User: The target is a bacterial FMN-binding domain-containing protein.

Target sequence: MSLFRIVRATTFLTLLLMGVAPVGRATTVYQEPEDFIREVFGSPAVRSGRLWIDKDLQPEVRRILGHDLSVLRIRYWSQAGRTAWILEEIGKDQPITAGIVINDTKIEQIKVLIFRETRGWEIRYPFFTDQFSGAGLEQNYDLSQHIDGISGATLSVNAMVKLARLALLFHRHSQIRERK

Starting minibinder sequence: MDESEFLEDLKYLKEILENGDVDDVKYIVYPFKKNGNLSPEYRQRLIDFFKSKEDKISKEELEEIISELKEAQ

In silico complex, binder last:
Amino acid sequence: MSLFRIVRATTFLTLLLMGVAPVGRATTVYQEPEDFIREVFGSPAVRSGRLWIDKDLQPEVRRILGHDLSVLRIRYWSQAGRTAWILEEIGKDQPITAGIVINDTKIEQIKVLIFRETRGWEIRYPFFTDQFSGAGLEQNYDLSQHIDGISGATLSVNAMVKLARLALLFHRHSQIRERK
Amino acid sequence: MDESEFLEDLKYLKEILENGDVDDVKYIVYPFKKNGNLSPEYRQRLIDFFKSKEDKISKEELEEIISELKEAQ
């Protein structure tokens, strides 16, 4: 009983940061994740869910990301077969946070919520993000649609493509587990 | 993270360590632990778990896992 040490997993690590803006680092919050969820659903009928990482899901994540997730669960929101996901992946050196909505096995939208680098911000603009609409996940885990990249933003583009594939995978698992 | 969610995470970890197979721990608990946030007690339980499954994983893999768990201290 008293031997139980609480795991304070700072998987959300405290990025510590400073009150002083460091040279060469920038964090821009385009939209708070909670505001994105509210914008997407608009209705109080939205339901919060949890997708637990298990031994079937993690190998598929590894195929998409090239690394494991180090969290036990992924929170998501759902309403009437639509799901929304707030996911992160490192672009060049820092994570990109995106909001992704899946409806009927396809991406409805992808939106950059938080960007933490000094280059590659172009991935947030509609000429890029609109390309994901209607994309599904193929049997080999590729997107079903081609995504044109952005010169000078390859790592950010690659992260966004990975996040799109990951959200589609997560949606699929969440719907199987909910079944009814 | 609120206290209710933390307790659910601990229950999940406990269930896996008590009832899971090697793949459950390898794909769920070990990646979570590699984040460096487990207490020394849970780190030792992971080491003990993998040692108890030595007949189900290769010696090379076992040695790598144990070495990484000790280095995360």
């Amino acid at each position: 009983m008293s031997l139980f040490r609480i795991v304070r997993a700072t998987t959300f690590l405290t990025l510590l940061l400073m009150g002083v803006a460091p040279v060469g680092r920038a964090t821009t919050v385009y939209q708070e994740p909670e505001d994105f969820i509210r914008e997407v659903f608009g209705s109080p009928a939205v339901r919060s869910g949890r997708l637990w990482i298990d031994k079937d899901l993690q190998p598929e994540v590894r195929r998409i990301l090239g690394h494991d997730l180090s969290v036990l669960r992924i929170r998501y929101w759902s309403q009437a077969g639509r799901t929304a996901w707030i996911l992160e992946e490192i672009g060049k050196d820092q994570p990109i946070t995106a909001g992704i909505v899946i409806n009927d096995t396809k991406i409805e939208q992808i939106k950059v919520l938080i960007f933490r680098e000094t280059r590659g911000w172009e991935i947030r603009y509609p000429f890029f993000t609109d390309q994901f609409s209607g994309a599904g996940l193929e049997q080999n885990y590729d997107l079903s649609q081609h995504i044109d990249g952005i010169s000078g933003a390859t790592l950010s583009v690659n992260a966004m493509v990975k996040l799109a594939r990951l959200a589609l995978l997560f949606h699929r698992h969440s719907q199987i587990r909910e079944r009814k | 993270m609120d206290e209710s969610e933390f307790l659910e995470d601990l229950k999940y970890l406990k269930e896996i360590l008590e009832n899971g197979d090697v793949d459950d721990v390898k794909y769920i608990v070990y990646p979570f632990k590699k984040n460096g946030n487990l207490s020394p007690e849970y780190r030792q339980r992971l080491i003990d778990f993998f040692k108890s499954k030595e007949d189900k994983i290769s010696k090379e893999e076992l040695e790598e896992i144990i070495s990484e768990l000790k280095e995360a201290q």

Model: All structures and binding outcomes here are computed predictions, not measurements.

User: What happens on changing the binder's aspartate 24 to asparagine and isoleucine 28 to tyrosine?

Model: Predicted binding is stronger, and this variant becomes the baseline. Both substitutions lie in the second helix. Asp24 rests against the target's Lys55, and neutral Asn24 adds a hydrogen bond to that residue's backbone. Ile28 lies beside the target's acidic Asp54, whereas Tyr28 meets Trp52 and Leu72, plausibly better partners for a hydrophobic side chain. The binder also repositions, and neither substitution can be credited alone.

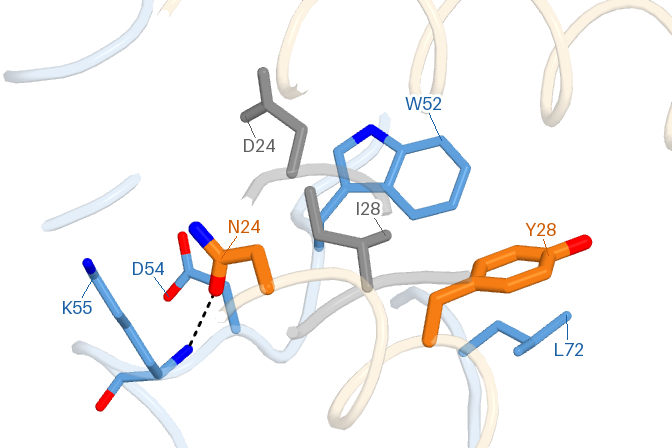
Isoleucine 28 to tyrosine and aspartate 24 to asparagine near target Trp52, Asp54, Lys55 and Leu72, with the old binder overlaid on the new pose (old side chains gray, new orange, target blue). In every panel, a dashed line is a polar contact in that particular model; the discussion ignores those that don't recur across predictions.

User: How about glutamate 5 to tyrosine, tyrosine 12 to tryptophan and aspartate 23 to leucine?

Model: Predicted affinity is much lower, and the binder cannot be placed reliably. In the baseline, first-helix Tyr12 lies against the target's Trp52, while Glu5 and Asp23 graze its Arg73 and Lys55. Removing acids near these basic residues may cost attraction, and tryptophan may fit poorly.

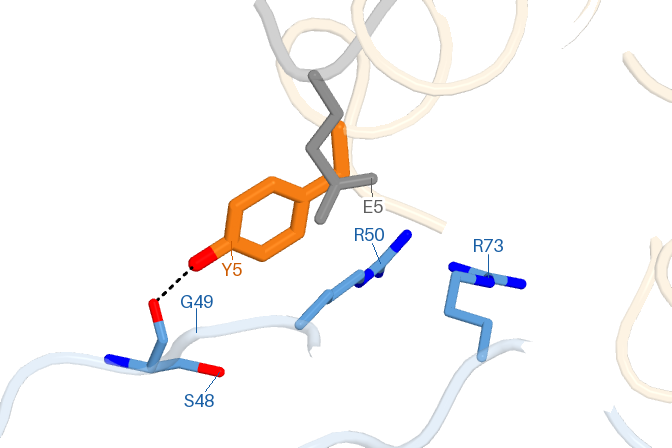
Glutamate 5 to tyrosine, near target Arg50 and Arg73.

User: And aspartate 9 to serine with tyrosine 12 to histidine?

Model: The predicted effect is strongly negative, with no dependable binding arrangement. In the baseline, both first-helix residues touch the target's Trp52, and Asp9 forms a salt bridge with its Arg73. Serine lacks that charge, and histidine offers a smaller, more polar ring.

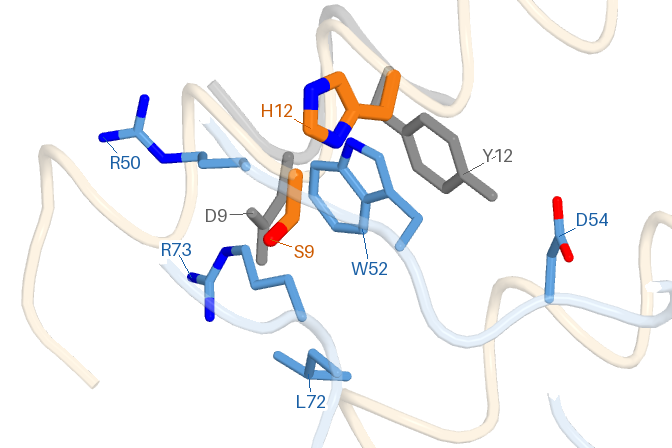
Aspartate 9 to serine and tyrosine 12 to histidine, overlaid on the earlier pose near target Trp52 and Arg73.

User: What about tyrosine 27 to glutamate, tyrosine 28 to phenylalanine and lysine 34 to methionine?

Model: This second-helix variant underperforms badly in silico. Glu27 retains tyrosine's target neighbors, Asp54, Lys55 and Gln58, and adds a hydrogen bond to Gln58, but may be repelled by Asp54. Phe28 keeps the target's Trp52 but loses Leu72, and Met34 loosens the contact with Ser70. New salt bridges from the binder's Glu5 and Glu8 evidently do not compensate.

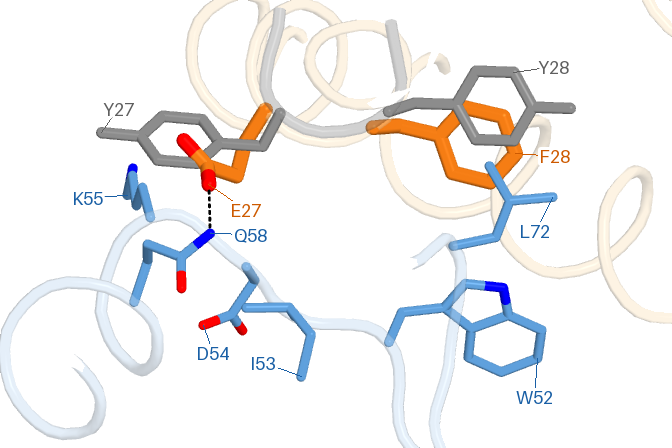
Tyrosine 27 to glutamate and tyrosine 28 to phenylalanine, near target Trp52, Asp54, Gln58 and Leu72.

User: What follows from glutamate 8 to histidine, tyrosine 27 to asparagine and tyrosine 28 to histidine?

Model: Predicted binding is far weaker, and the binder's position is uncertain. Glu8 only brushes the target's Arg50, whereas Tyr27 covers its Asp54, Lys55 and Gln58, and Tyr28 its Trp52 and Leu72. Shrinking both tyrosines probably removes useful surface.

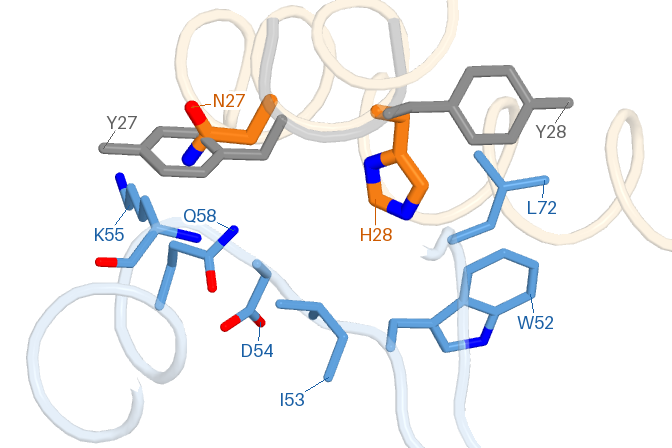
Tyrosine 27 to asparagine and tyrosine 28 to histidine, overlaid on the earlier pose near target Trp52, Lys55 and Leu72.

User: How do glutamate 5 to glycine, tyrosine 12 to lysine and lysine 34 to arginine fare?

Model: The combination is predicted to be very harmful, leaving no trustworthy model of the complex. Glycine may loosen the first helix, and Lys12 replaces the ring against the target's Trp52 with a positive charge, facing an already basic surface. Arg34 conserves the charge beside the target's Ser70, but its own effect is unknown.

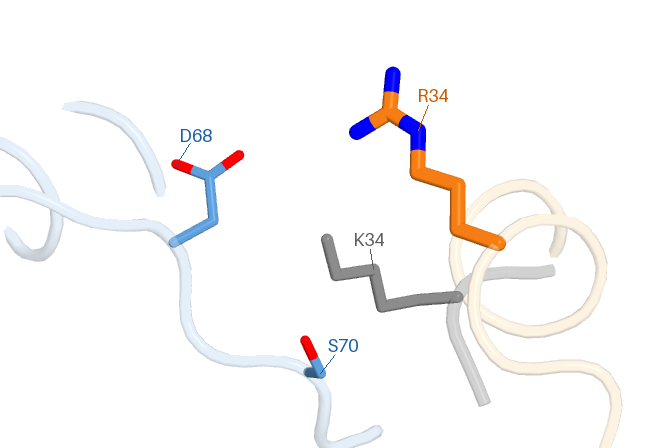
Lysine 34 to arginine, overlaid on the earlier pose near target Asp68 and Ser70.

User: And tyrosine 30 to lysine with phenylalanine 32 to methionine?

Model: Predicted affinity is lower. Tyr30, in the second helix, leans on the target's Asp68, but Lys30 finds no lasting partner despite its complementary charge. Met32 still reaches the target's Leu72, though perhaps less snugly than a rigid ring. The binder moves, and its Pro31 leaves the target's Ser70.

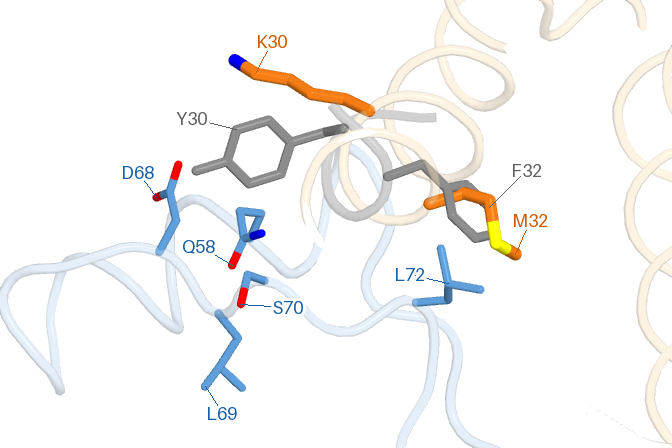
Tyrosine 30 to lysine and phenylalanine 32 to methionine, near target Asp68, Ser70 and Leu72.

User: What about phenylalanine 32 to tyrosine and lysine 34 to alanine?

Model: The predicted effect is negative and large. Tyr32 loses phenylalanine's contact with the target's Leu72, possibly because a hydroxyl suits this nonpolar spot poorly. Ala34 gives up the target's Ser70 and just skims Leu72. As the binder resettles, its Pro31 separates from the target's Ser70 and Val71.

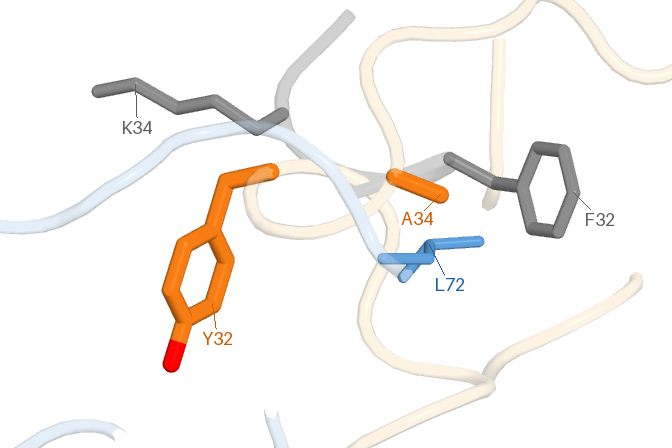
Phenylalanine 32 to tyrosine and lysine 34 to alanine near target Leu72, with the old binder overlaid on the new pose.

User: How about glutamate 5 to aspartate, proline 31 to serine and lysine 34 to asparagine?

Model: This variant outperforms the baseline in silico and replaces it. Where Glu5 grazes the target's Arg73, the shorter Asp5 forms salt bridges with both Arg50 and Arg73. The binder's Ser4 and Asp9 gain hydrogen bonds to the target's Arg50 and Trp52, respectively.

Ser31 has less contact than proline with the target's loop from Ser70 to Leu72, and Asn34 lets go of Ser70. The gain may come from better anchoring of the first helix, or from removing a proline that strains the second; the substitutions are not separated.

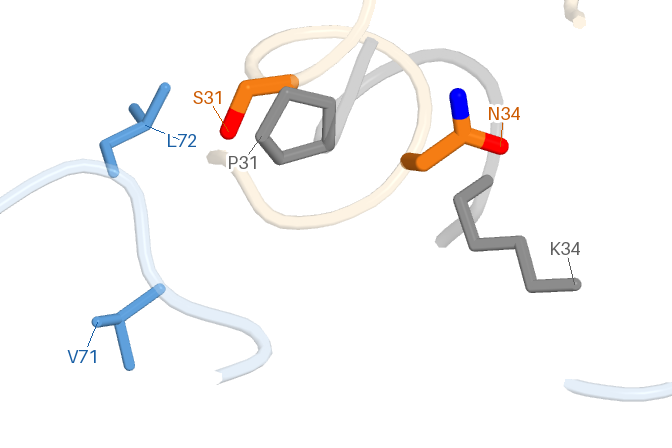
Proline 31 to serine and lysine 34 to asparagine near target Val71 and Leu72, with the old binder overlaid on the new pose.

User: From this baseline, what do aspartate 5 to glutamate and tyrosine 12 to histidine do?

Model: Predicted binding is much weaker. Glu5 keeps the salt bridge to the target's Arg73 but not to Arg50, and His12 still touches Trp52. The binder's Ser4 loses its hydrogen bond to Arg50, and its Glu15 a salt bridge to the target's Arg177, suggesting a less secure first helix.

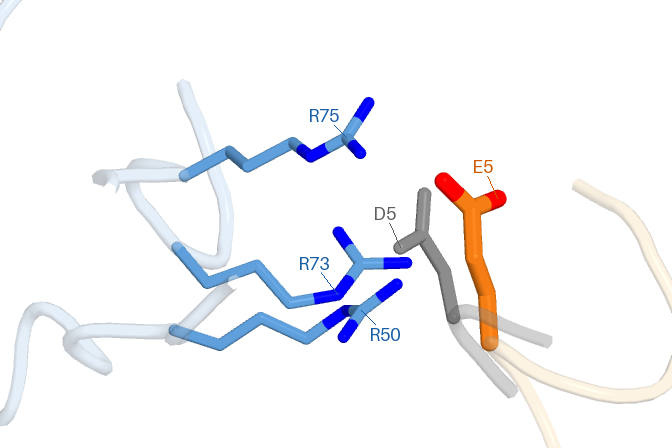
Aspartate 5 to glutamate, near target Arg50, Arg73 and Arg75.

User: And aspartate 9 to serine with tyrosine 12 to histidine, on this baseline?

Model: Predicted affinity is again far lower. Both new residues touch the target's Trp52, but Ser9 lacks aspartate's hydrogen bond to it and the salt bridge to Arg73. The binder's Glu8 pairs with the target's Arg50 and Arg73, apparently a poor exchange, as Ser4 and Asp5 lose their bonds to Arg50.

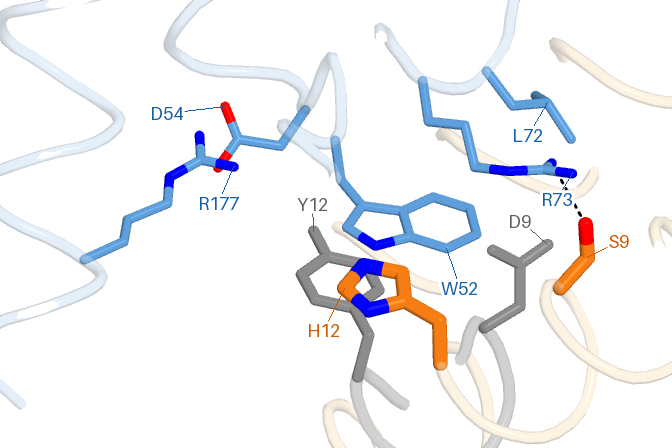
Aspartate 9 to serine and tyrosine 12 to histidine, near target Trp52 and Arg73.

User: What about aspartate 5 to glutamate, tyrosine 12 to histidine and tyrosine 27 to histidine?

Model: Together they are predicted to be very harmful. Glu5 forms neither of aspartate's salt bridges, while His12 stays on the target's Trp52. His27 remains against the target's Asp54 and Lys55, but trades tyrosine's hydrogen bond to Gln58 for one to the Ile53 backbone.

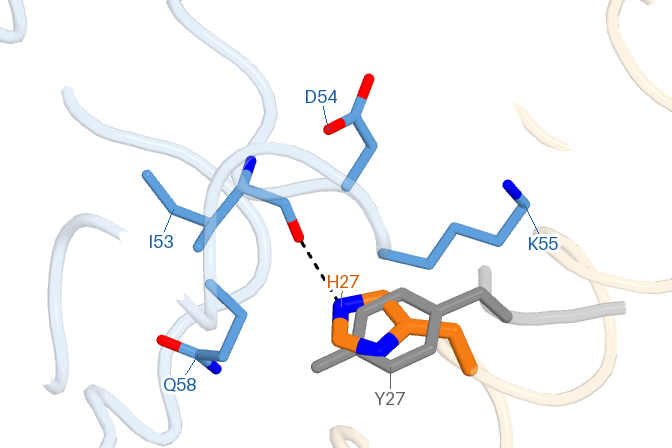
Tyrosine 27 to histidine, near target Ile53, Asp54, Lys55 and Gln58.

User: And just aspartate 5 to glutamate with tyrosine 27 to histidine?

Model: The pair underperforms by a wide margin in silico, even with Tyr12 intact. Glu5 bridges only to the target's Arg73, and His27 bonds to the Ile53 backbone but loses Gln58. The binder's Ser4 and Glu8 also part from the target's Arg50, so both helices may contribute to the decline.

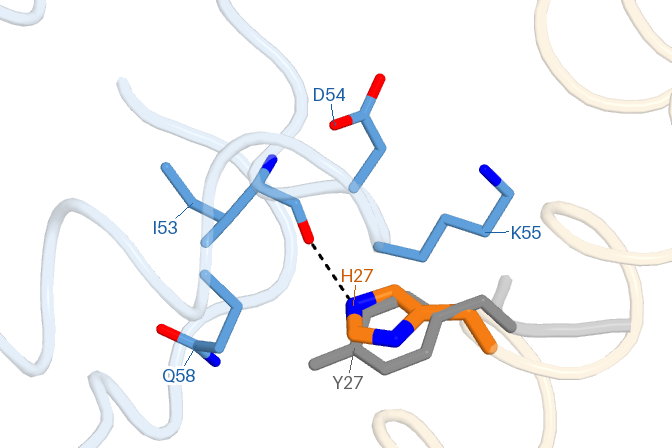
Tyrosine 27 to histidine, beside target Ile53, Asp54, Lys55 and Gln58.

User: How do tyrosine 12 to histidine, tyrosine 27 to histidine and asparagine 37 to leucine compare?

Model: The predicted effect is strongly negative. His12 keeps the target's Trp52, and His27 bonds to the backbone of its Ile53 and Asp54. Leu37, in a binder loop, reaches the target's Leu72, whereas asparagine has no stable partner. These gains may be outweighed by the binder's Ser4 and Asp5 losing their bonds to the target's Arg50.

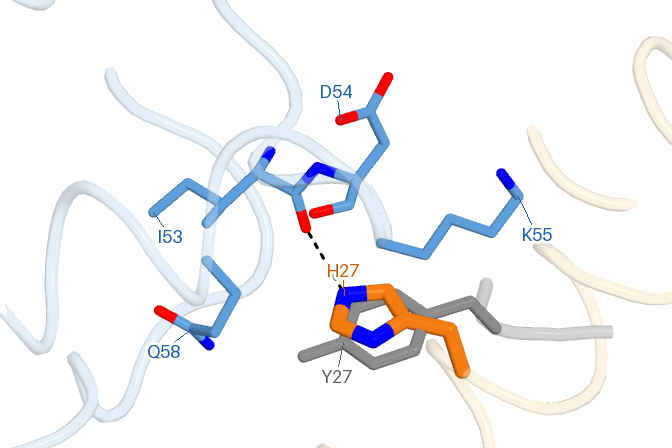
Tyrosine 27 to histidine, with target Ile53, Asp54, Lys55 and Gln58.

User: What about aspartate 9 to serine, tyrosine 27 to histidine and asparagine 37 to leucine?

Model: Predicted binding is far weaker. Leu37 again meets the target's Leu72, and His27 the Ile53 backbone. Ser9 makes only glancing contact with the target's Trp52, Leu72 and Arg73, so aspartate's hydrogen bond and salt bridge disappear, a likely part of the cost.

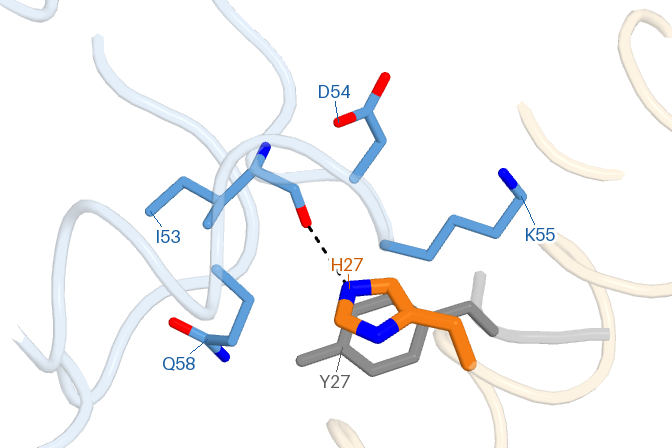
Tyrosine 27 to histidine, alongside target Ile53, Asp54, Lys55 and Gln58.

User: And aspartate 9 to serine with tyrosine 27 to histidine, keeping Asn37?

Model: Predicted affinity is still far below the baseline's, so the drop does not require Leu37. Ser9 again forfeits aspartate's bonds to the target's Trp52 and Arg73, and His27 swaps the Gln58 hydrogen bond for the Ile53 backbone. Histidine 27 never appears alone, so its share remains uncertain.

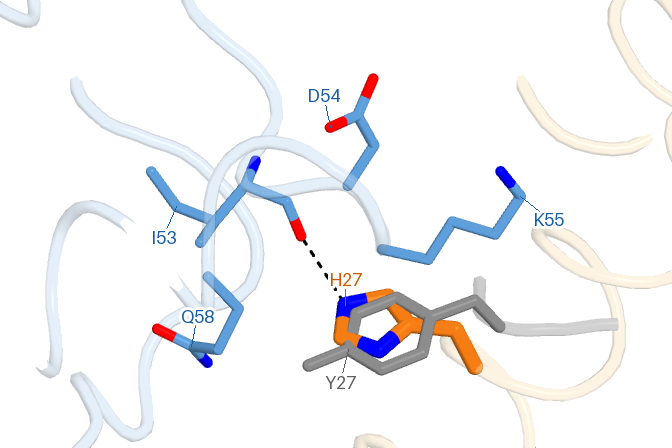
Tyrosine 27 to histidine, next to target Ile53, Asp54, Lys55 and Gln58.

User: Which design comes out best?

Model: The baseline carrying Asp5, Asn24, Tyr28, Ser31 and Asn34. Its predicted binding is much stronger than the starting design's, and its interface is modelled with confidence.

Its sequence is: MDESDFLEDLKYLKEILENGDVDNVKYYVYSFKNNGNLSPEYRQRLIDFFKSKEDKISKEELEEIISELKEAQ

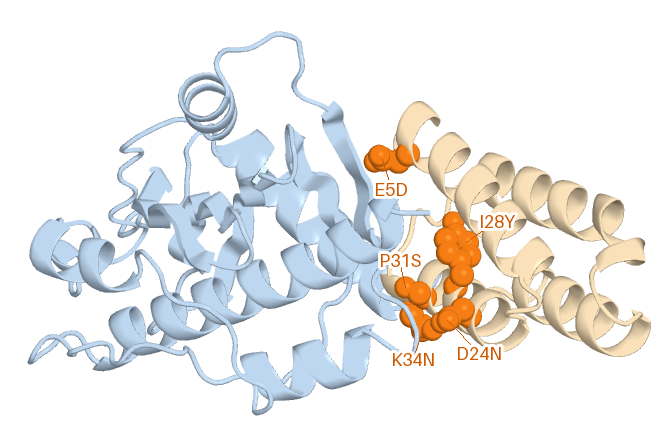
The final complex, with the target pale blue, the binder pale orange and side chains that differ from the start as orange spheres.

User: What does this target want from a binder?

Model: The predictions favor aromatic side chains on the target's Trp52 and Leu72: the binder's Tyr12 on Trp52, Phe32 on Leu72 and Tyr28 spanning both. Around them, they favor acids facing basic target residues, with Asp5 on Arg50 and Arg73, Asp9 on Arg73, Glu15 on Arg177 and Asp23 on Lys55. The binder's Asn24 and Tyr27 hold the target's loop from Asp54 to Gln58 through close contact and hydrogen bonds.

The predictions disfavor variants that replace these aromatics, remove the charge at position 9 or lengthen Asp5, even when new contacts appear. Since every variant combines substitutions, these preferences are inferences from the overall pattern.